The target was an Impact N-terminal domain-containing protein from Chytriomycetaceae, and the sequence used may represent one domain of it. Its site centred on an N-terminal helix and a second helical stretch, which together presented a hydrophobic patch bordered by acidic side chains.

Target sequence: MEDELVALESIYGPLFSYDSLSGRYSVDLPDHGLRIVFWADEAQYPSLSAPALRLELLSRWRWRSRSAHEELVASLNALFVPENVVLFDCIDFVQQNGTRFTESDSTDSSSTDAQTVPAPTHFNIPIHSGQTLTDRKSRFQAHIARASCLEHVHSVVAEIKQLPRVASSTHVMVAYRFKSGDSNRDDDGEGGAGDRMLHLLERMNQTDIVAVVVRWYGGIQLGPDRFKDITGVLKTLIENTPDF

Starting binder, 72 residues: GAEEILREILEALGVDEEPKDPEEMERLLLRVLRMLYERQIENKGDPERRAMYHYYNRAAFTIFMAVRKAMR

Modelled complex:
């Protein structure tokens, strides 16, 4: 139980939640309009019986038919094997198949009184992009934009990830630093990259900035040289962009 | 085996780490699991690539659970 929950929290991040007062766990799967809610006693899991699961629709979603809910529940129950962990498999099943059972109400603007799912916020922030560096078949490209809050950072990163060539990338590394002193980074699996990007922003006295470096892995391990490429494309872009 | 599959996953993700102990392996696998989930989402329009990341995600989960069991 605990091991599985550690994995789920890492995978789903803010979509995973736990309420210690009620013992309620949940995972939101917004692409399918579902929240999976479960209660499990860690001392009795894996158990001889399936853990209690509840499926909740997110705002502006509906079941495709009445039988769709029952069919999904039956499919999840069929995954249960006594004394095996099952939560990962249940969530994975919904992740792969959920759209067969649910549909968005986007064509019916009058439908919801209960809860409004916030629309993604778009801030029209100019994004500056650097030249692509190629090193031993790996490619690196930096992007920078002004950002003074997390909403700006999320908007910029989302726009970059929508670029067609970025979809095939292996890493989208992010660092930001605000004038407020708030800063963070995300290596996206390129261990240590985010810290080095953040350090570069500090050395260059950059604030109110979000920096993104995209890598396409070329099949040849670069070792420590990858950090020089990551910081190099970012530094060059900052130096070459007016008003940064 | 498991070592071969993990090496294949790390190469596909461009992860260039060699964990020295089970605690480092666990932390690496947690990051790998998140990356493989995110890659599945990013590749919804490419069924072949999405299926590859899905296969790797399930394999990585199995390896993670085995590492956690071994650490107990």
């Amino acid at each position: 139980m605990e091991d599985e929950l550690v994995a789920l929290e890492s995978i789903y991040g803010p979509l995973f939640s736990y309420d210690s007062l009620s013992g309620r766990y949940s995972v939101d799967l917004p692409d399918h309009g579902l929240r999976i809610v479960f209660w499990a006693d860690e001392a009795q899991y894996p158990s001889l019986s399936a853990p209690a699961l509840r499926l909740e629709l997110l705002s502006r979603w509906r079941w495709r038919s009445r039988s769709a809910h029952e069919e999904l529940v039956a499919s999840l129950n069929a995954l249960f094997v006594p004394e095996n962990v099952v939560l990962f498999d249940c969530i994975d099943f919904v992740q792969q198949n959920g759209t067969r059972f649910t549909e968005s109400d986007s064509t019916d603007s009058s439908s919801t009184d209960a809860q409004t799912v916030p629309a993604p916020t778009h801030f029209n922030i100019p994004i500056h992009s650097g030249q692509t560096l190629t090193d031993r078949k790996s490619r690196f490209q930096a992007h920078i934009a002004r950002a003074s809050c997390l909403e700006h950072v999320h908007s910029v990163v989302a726009e970059i990830k929508q670029l067609p060539r970025v979809a095939s990338s292996t890493h989208v590394m992010v660092a930001y630093r605000f004038k407020s002193g708030d800063s963070n980074r995300d290596d996206d699996g390129e261990g240590g990259a985010g810290d080095r990007m953040l350090h570069l922003l500090e050395r260059m006295n950059q604030t109110d900035i979000v920096a993104v470096v995209v890598r396409w892995y070329g099949g040849i391990q670069l070792g420590p040289d990858r950090f020089k490429d990551i910081t190099g494309v970012l530094k060059t872009l900052i130096e070459n962009t007016p008003d940064f | 085996g498991a070592e071969e599959i993990l090496r294949e996953i790390l190469e596909a993700l461009g992860v260039d780490e060699e964990p020295k102990d089970p605690e480092e392996m666990e932390r690496l696998l947690l990051r790998v699991l998140r990356m493989l989930y995110e890659r599945q989402i990013e590749n919804k329009g490419d069924p072949e690539r999405r299926a590859m990341y899905h296969y790797y995600n399930r394999a990585a989960f199995t390896i993670f659970m085995a590492v956690r069991k071994a650490m107990r």

The starting design used its second and third helices to cover target Val6, Ala7, Ile11, Tyr12 and Phe88, with salt bridges to target Asp3, Asp31, Asp89 and Asp92. All structures and binding changes described here were computational predictions, not experimental observations. Each candidate carried one replacement in the binder and was compared with the reference, the best design up to that point.

M35K was predicted to be helpful. Met35, in the binder's second helix, had made no persistent contact, whereas the lysine lay against target Asp188 and formed a salt bridge with it. Binder Asp16 also gained a salt bridge to target Arg215 and a hydrogen bond to the backbone of target Leu222. Pairing a positive charge with the acidic loop may have helped seat this side of the binder. The candidate became the reference.

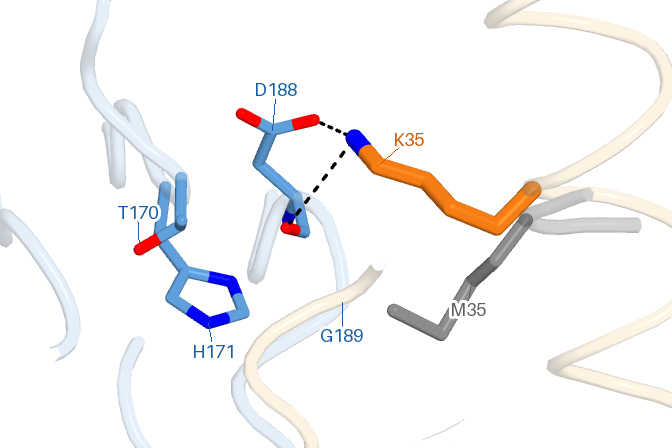
M35K near target Thr170, His171, Asp188 and Gly189, with the old side chain in gray, the new one in orange and target residues in blue. The close-ups each come from a single predicted structure, whose polar contacts are dashed; the text counts only contacts that most of the models share.

With N57L, in the third helix, the modelled interface improved. The asparagine had only grazed target Phe88, but leucine rested against both Phe88 and Ile11, and a nonpolar side chain probably suited these hydrophobic neighbours better than an amide. Nearby, binder Leu33 reached target Ala7, and binder Tyr37 gained a hydrogen bond to target Gln95. Leu57 joined Lys35 in the reference.

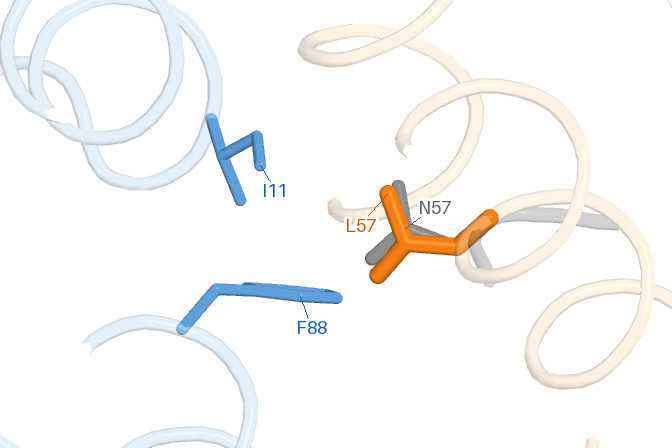
N57L with target Ile11 and Phe88.

R50A was predicted to be harmless, leaving the ranking about level. Arg50, in the third helix, had formed a hydrogen bond with target Gln96, while alanine made no lasting contact. That bond appeared dispensable, perhaps because binder Gln40 and His54 also engaged Gln96. The reference kept its arginine.

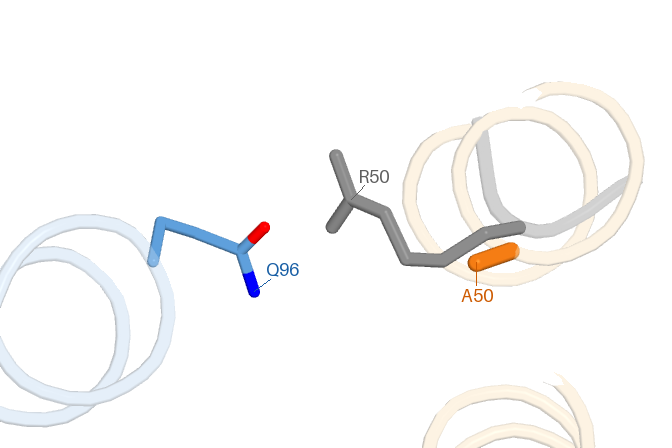
R50A with target Gln96.

R72Q left computed binding essentially unchanged. The binder's C-terminal arginine had formed a salt bridge with target Asp3, which the neutral glutamine only brushed, and binder Arg58 gained contact with target Phe88. A charge pair at a chain end may contribute little, especially as binder Arg68 also paired with Asp3. The replacement was not adopted.

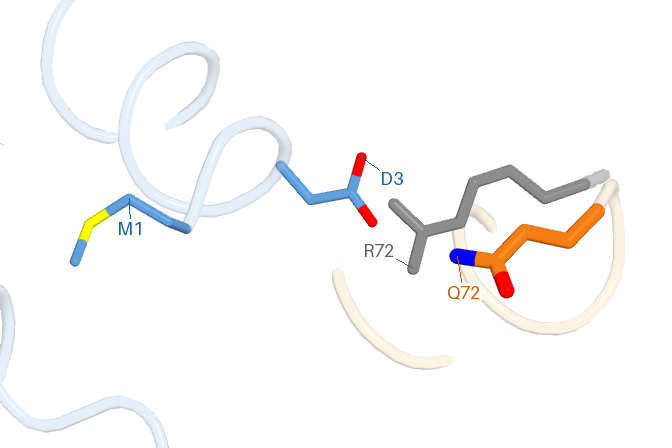
R72Q with target Met1 and Asp3.

R72N also ranked about level with the reference. The shorter amide likewise gave up the salt bridge for a marginal contact with target Asp3, and binder Glu17 lost a hydrogen bond to the backbone of target Gly191. Both neutral substitutes thus suggested that the terminal charge was optional. Arg72 remained.

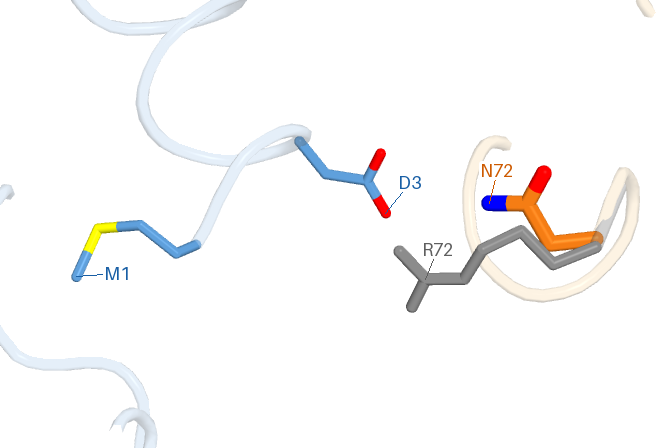
R72N with target Met1 and Asp3.

E11V, in the binder's first helix, made little difference to predicted binding. The glutamate had lain at the fringe of target Tyr217 and Gly219, and valine kept only a faint contact with Tyr217. Neither side chain seemed engaged enough for its charge or shape to matter, and the reference stood.

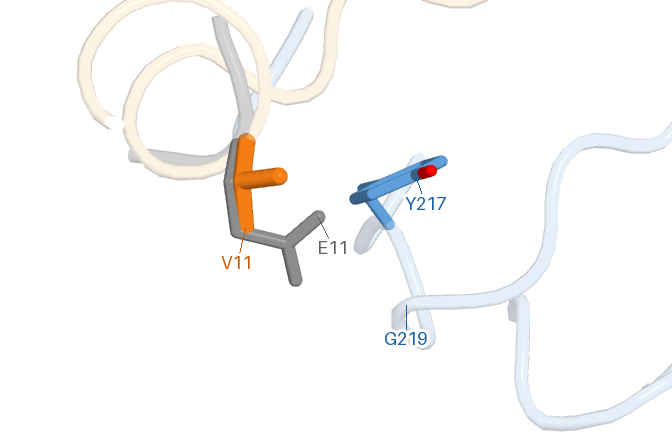
E11V with target Tyr217 and Gly219.

E11L was likewise predicted to be harmless, with no clear benefit. Leucine did settle against target Tyr217, as did binder Asp16, while binder Glu17 traded its hydrogen bond with target Gly191 for one with Gln221. Added hydrophobic contact at this edge apparently counted for little, and the binder retained Glu11.

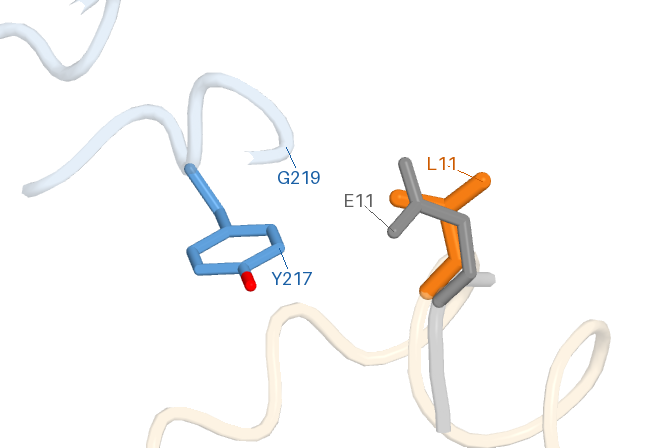
E11L with target Tyr217 and Gly219.

F61Y was predicted to bind much more tightly. Phe61, in the third helix, had rested against target Glu4, Ala7 and Phe88, and tyrosine kept only the Ala7 and Phe88 contacts. Binder Leu33 also lost contact with target Ala7, and binder Met65 with target Val85. These changes did not explain the large gain. A hydroxyl might suit a ring lying between hydrophobic and acidic surfaces, but no hydrogen bond from it appeared in this model. Tyr61 was carried into the new reference.

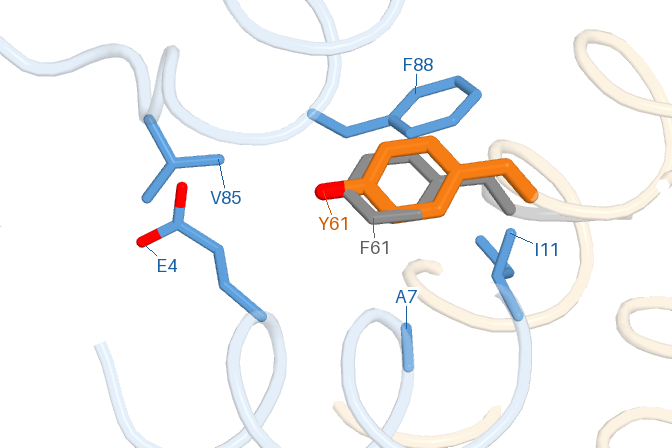
F61Y with target Glu4, Ala7, Ile11, Val85 and Phe88.

With R34L, computed binding went down sharply. Arg34, in the second helix, had lain against target Ser10, whereas leucine scarcely reached Ser10 or Ile11. Binder Tyr61 gained a hydrogen bond to target Glu4, but binder Tyr37 lost its bond to target Gln95 and binder Asp16 lost close contact with target Arg215. The long, polar arginine probably fitted beside the serine better than a shorter, branched hydrocarbon, and it was retained.

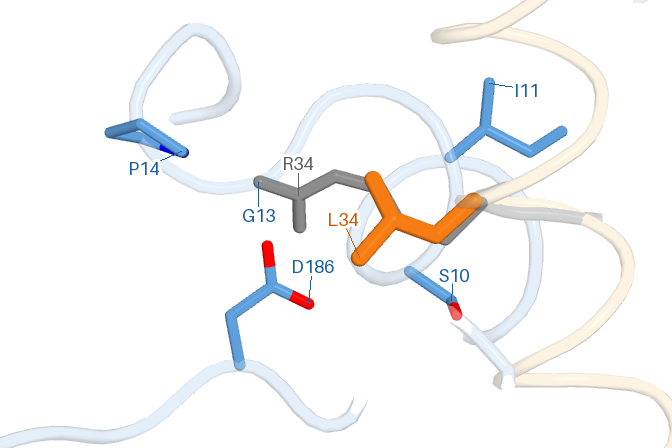
R34L with target Ser10, Ile11, Gly13, Pro14 and Asp186.

K44E was predicted to be harmful. Lys44, in the loop between the second and third helices, had touched target Asp31 and formed a salt bridge with it. Glutamate instead placed a negative charge beside that aspartate, probably turning attraction into repulsion. The hydrogen bond from binder Tyr61 to target Glu4 appeared again but evidently did not compensate. The reference was unchanged.

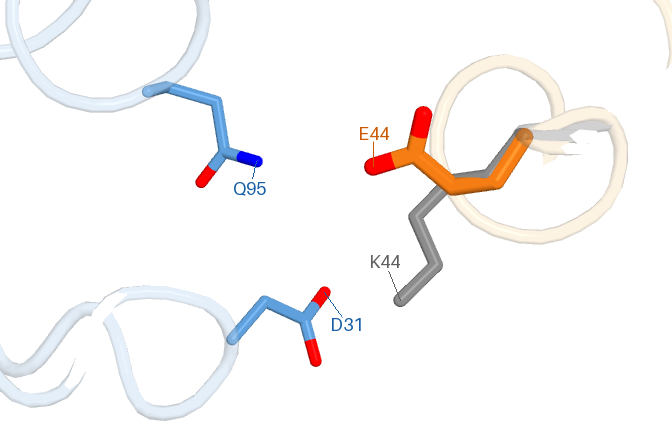
K44E with target Asp31 and Gln95, the old binder overlaid on the new pose.

L30I ranked lower. Leu30, in the second helix, had contacted target Val6 and Ser10 and made a backbone hydrogen bond to Ser10. Isoleucine still touched Ser10 but lost the other interactions, although binder Leu33, Tyr61 and Arg68 gained contacts with target Ser10, Glu4 and Val6, respectively. Because the two side chains are isomers, the loss pointed to shape, with branching next to the backbone probably fitting less well. Leu30 stayed.

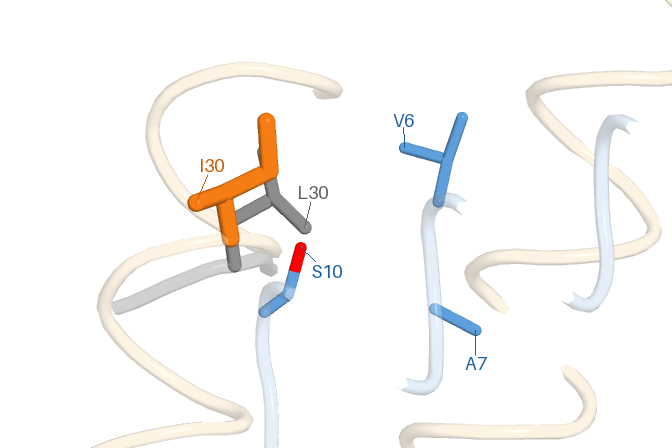
L30I with target Val6, Ala7 and Ser10.

With Y37V, the modelled interface deteriorated greatly. Tyr37, in the second helix, had covered target Ile11 and Tyr12 while forming a hydrogen bond with Gln95, and valine reached only Ile11. The contacts of binder Arg34 with target Ser10 and of binder Arg50 with target Gln96 were also lost, as was the salt bridge from binder Lys44 to target Asp31. The large ring with its polar tip therefore seemed to support the surrounding interface, and it was kept.

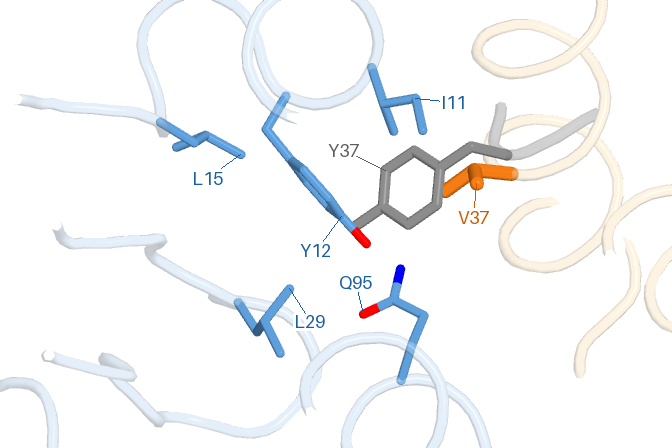
Y37V with target Ile11, Tyr12, Leu15, Leu29 and Gln95.

F64Q was predicted to bind far more weakly. Phe64, in the third helix, had covered target Val6 and Ala7, but glutamine made no sustained contact. Binder Leu33 regained target Ala7, while binder Tyr37 lost its hydrogen bond to target Gln95. These small nonpolar target residues probably needed a broad hydrophobic partner, which a flexible amide could not provide. The candidate was set aside.

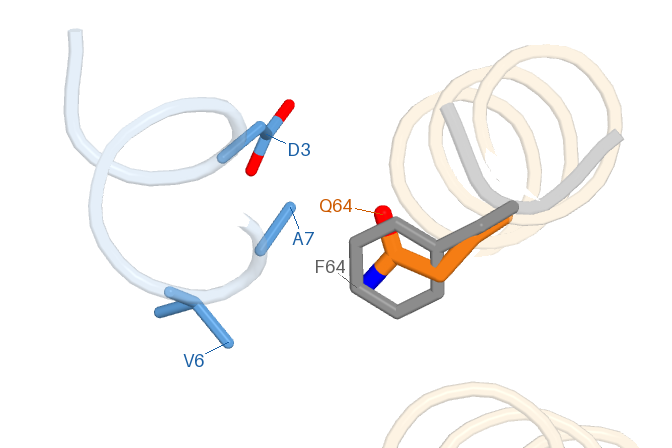
F64Q with target Asp3, Val6 and Ala7.

R68P ranked far lower. Arg68, late in the third helix, had lain against target Asp3 in a salt bridge, and proline did not engage the target. Binder Phe64 lost target Val6 and, along with binder Lys69, touched Asp3 instead, while binder Tyr61 bonded to target Glu4. Proline both removes the charge and tends to disrupt helices, so either effect could have caused the large loss. Arg68 was retained.

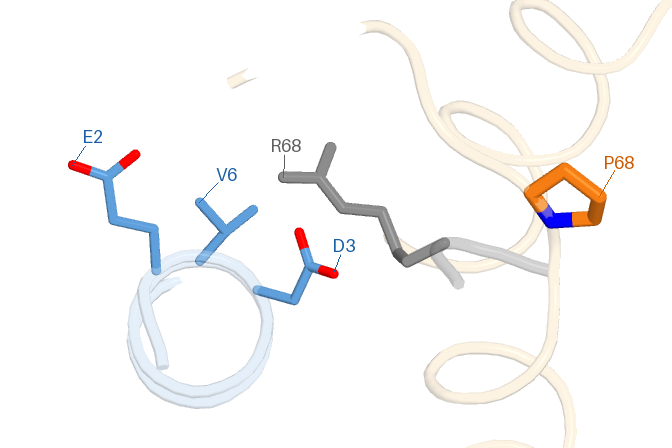
R68P with target Glu2, Asp3 and Val6.

K35M, which restored the original residue, lowered computed binding. The lysine's salt bridge and its hydrogen bond to the backbone of target Asp188 vanished, and methionine found no stable partner. Binder Asp16 lost its pairing with target Arg215, and binder Gly14 its backbone hydrogen bond to target His171. New contacts from binder Leu33 and Tyr61 to target Ala7 and Glu4 did not offset this. The reversal supported the inference that Lys35 helped secure this flank, and the lysine stayed.

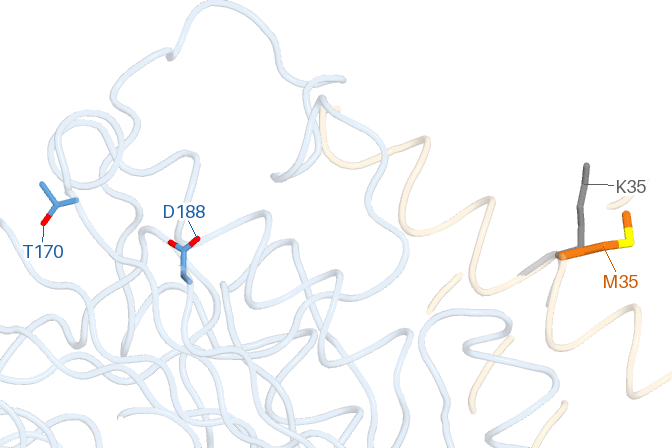
K35M with target Thr170 and Asp188.

The best design overall combined M35K, N57L and F61Y. It ranked far higher than the starting design, and its interface was predicted with confidence.

Final binder: GAEEILREILEALGVDEEPKDPEEMERLLLRVLRKLYERQIENKGDPERRAMYHYYLRAAYTIFMAVRKAMR

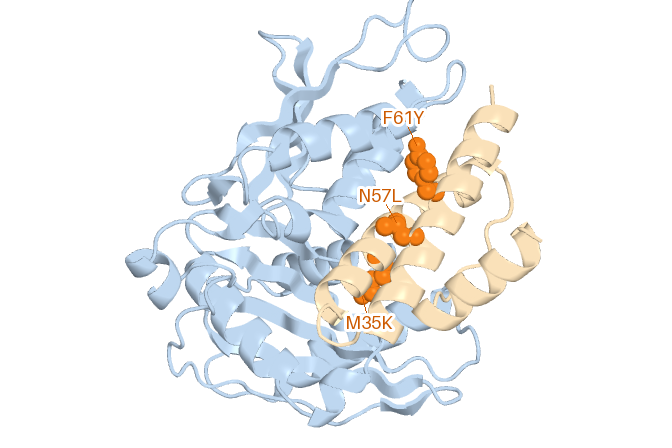
The whole final complex, with the target in pale blue, the binder in pale orange and the side chains that differ from the start as orange spheres.

Overall, the predictions favored close hydrophobic coverage of target Val6, Ala7, Ile11, Tyr12 and Phe88. In the binder, this meant leucine at positions 30 and 57, phenylalanine at 64 and tyrosine at 37 and 61, although the advantage of Tyr61 over phenylalanine remained unexplained. Around that core, they favored the long, polar Arg34 beside target Ser10 and positive side chains facing target aspartates: Lys35 at Asp188, Lys44 at Asp31 and Arg68 at Asp3. Binder Asp16, at target Arg215, and Arg58, at target Asp89 and Asp92, also formed salt bridges but were not varied, while binder positions 11, 50 and 72 tolerated the replacements tried without gaining from them. The changes to avoid, according to the predictions, were smaller side chains in place of the aromatics at 37 and 64, branching next to the backbone at 30, leucine at 34, loss of the positive charge at 35, an acid facing target Asp31, and proline in the third helix at 68.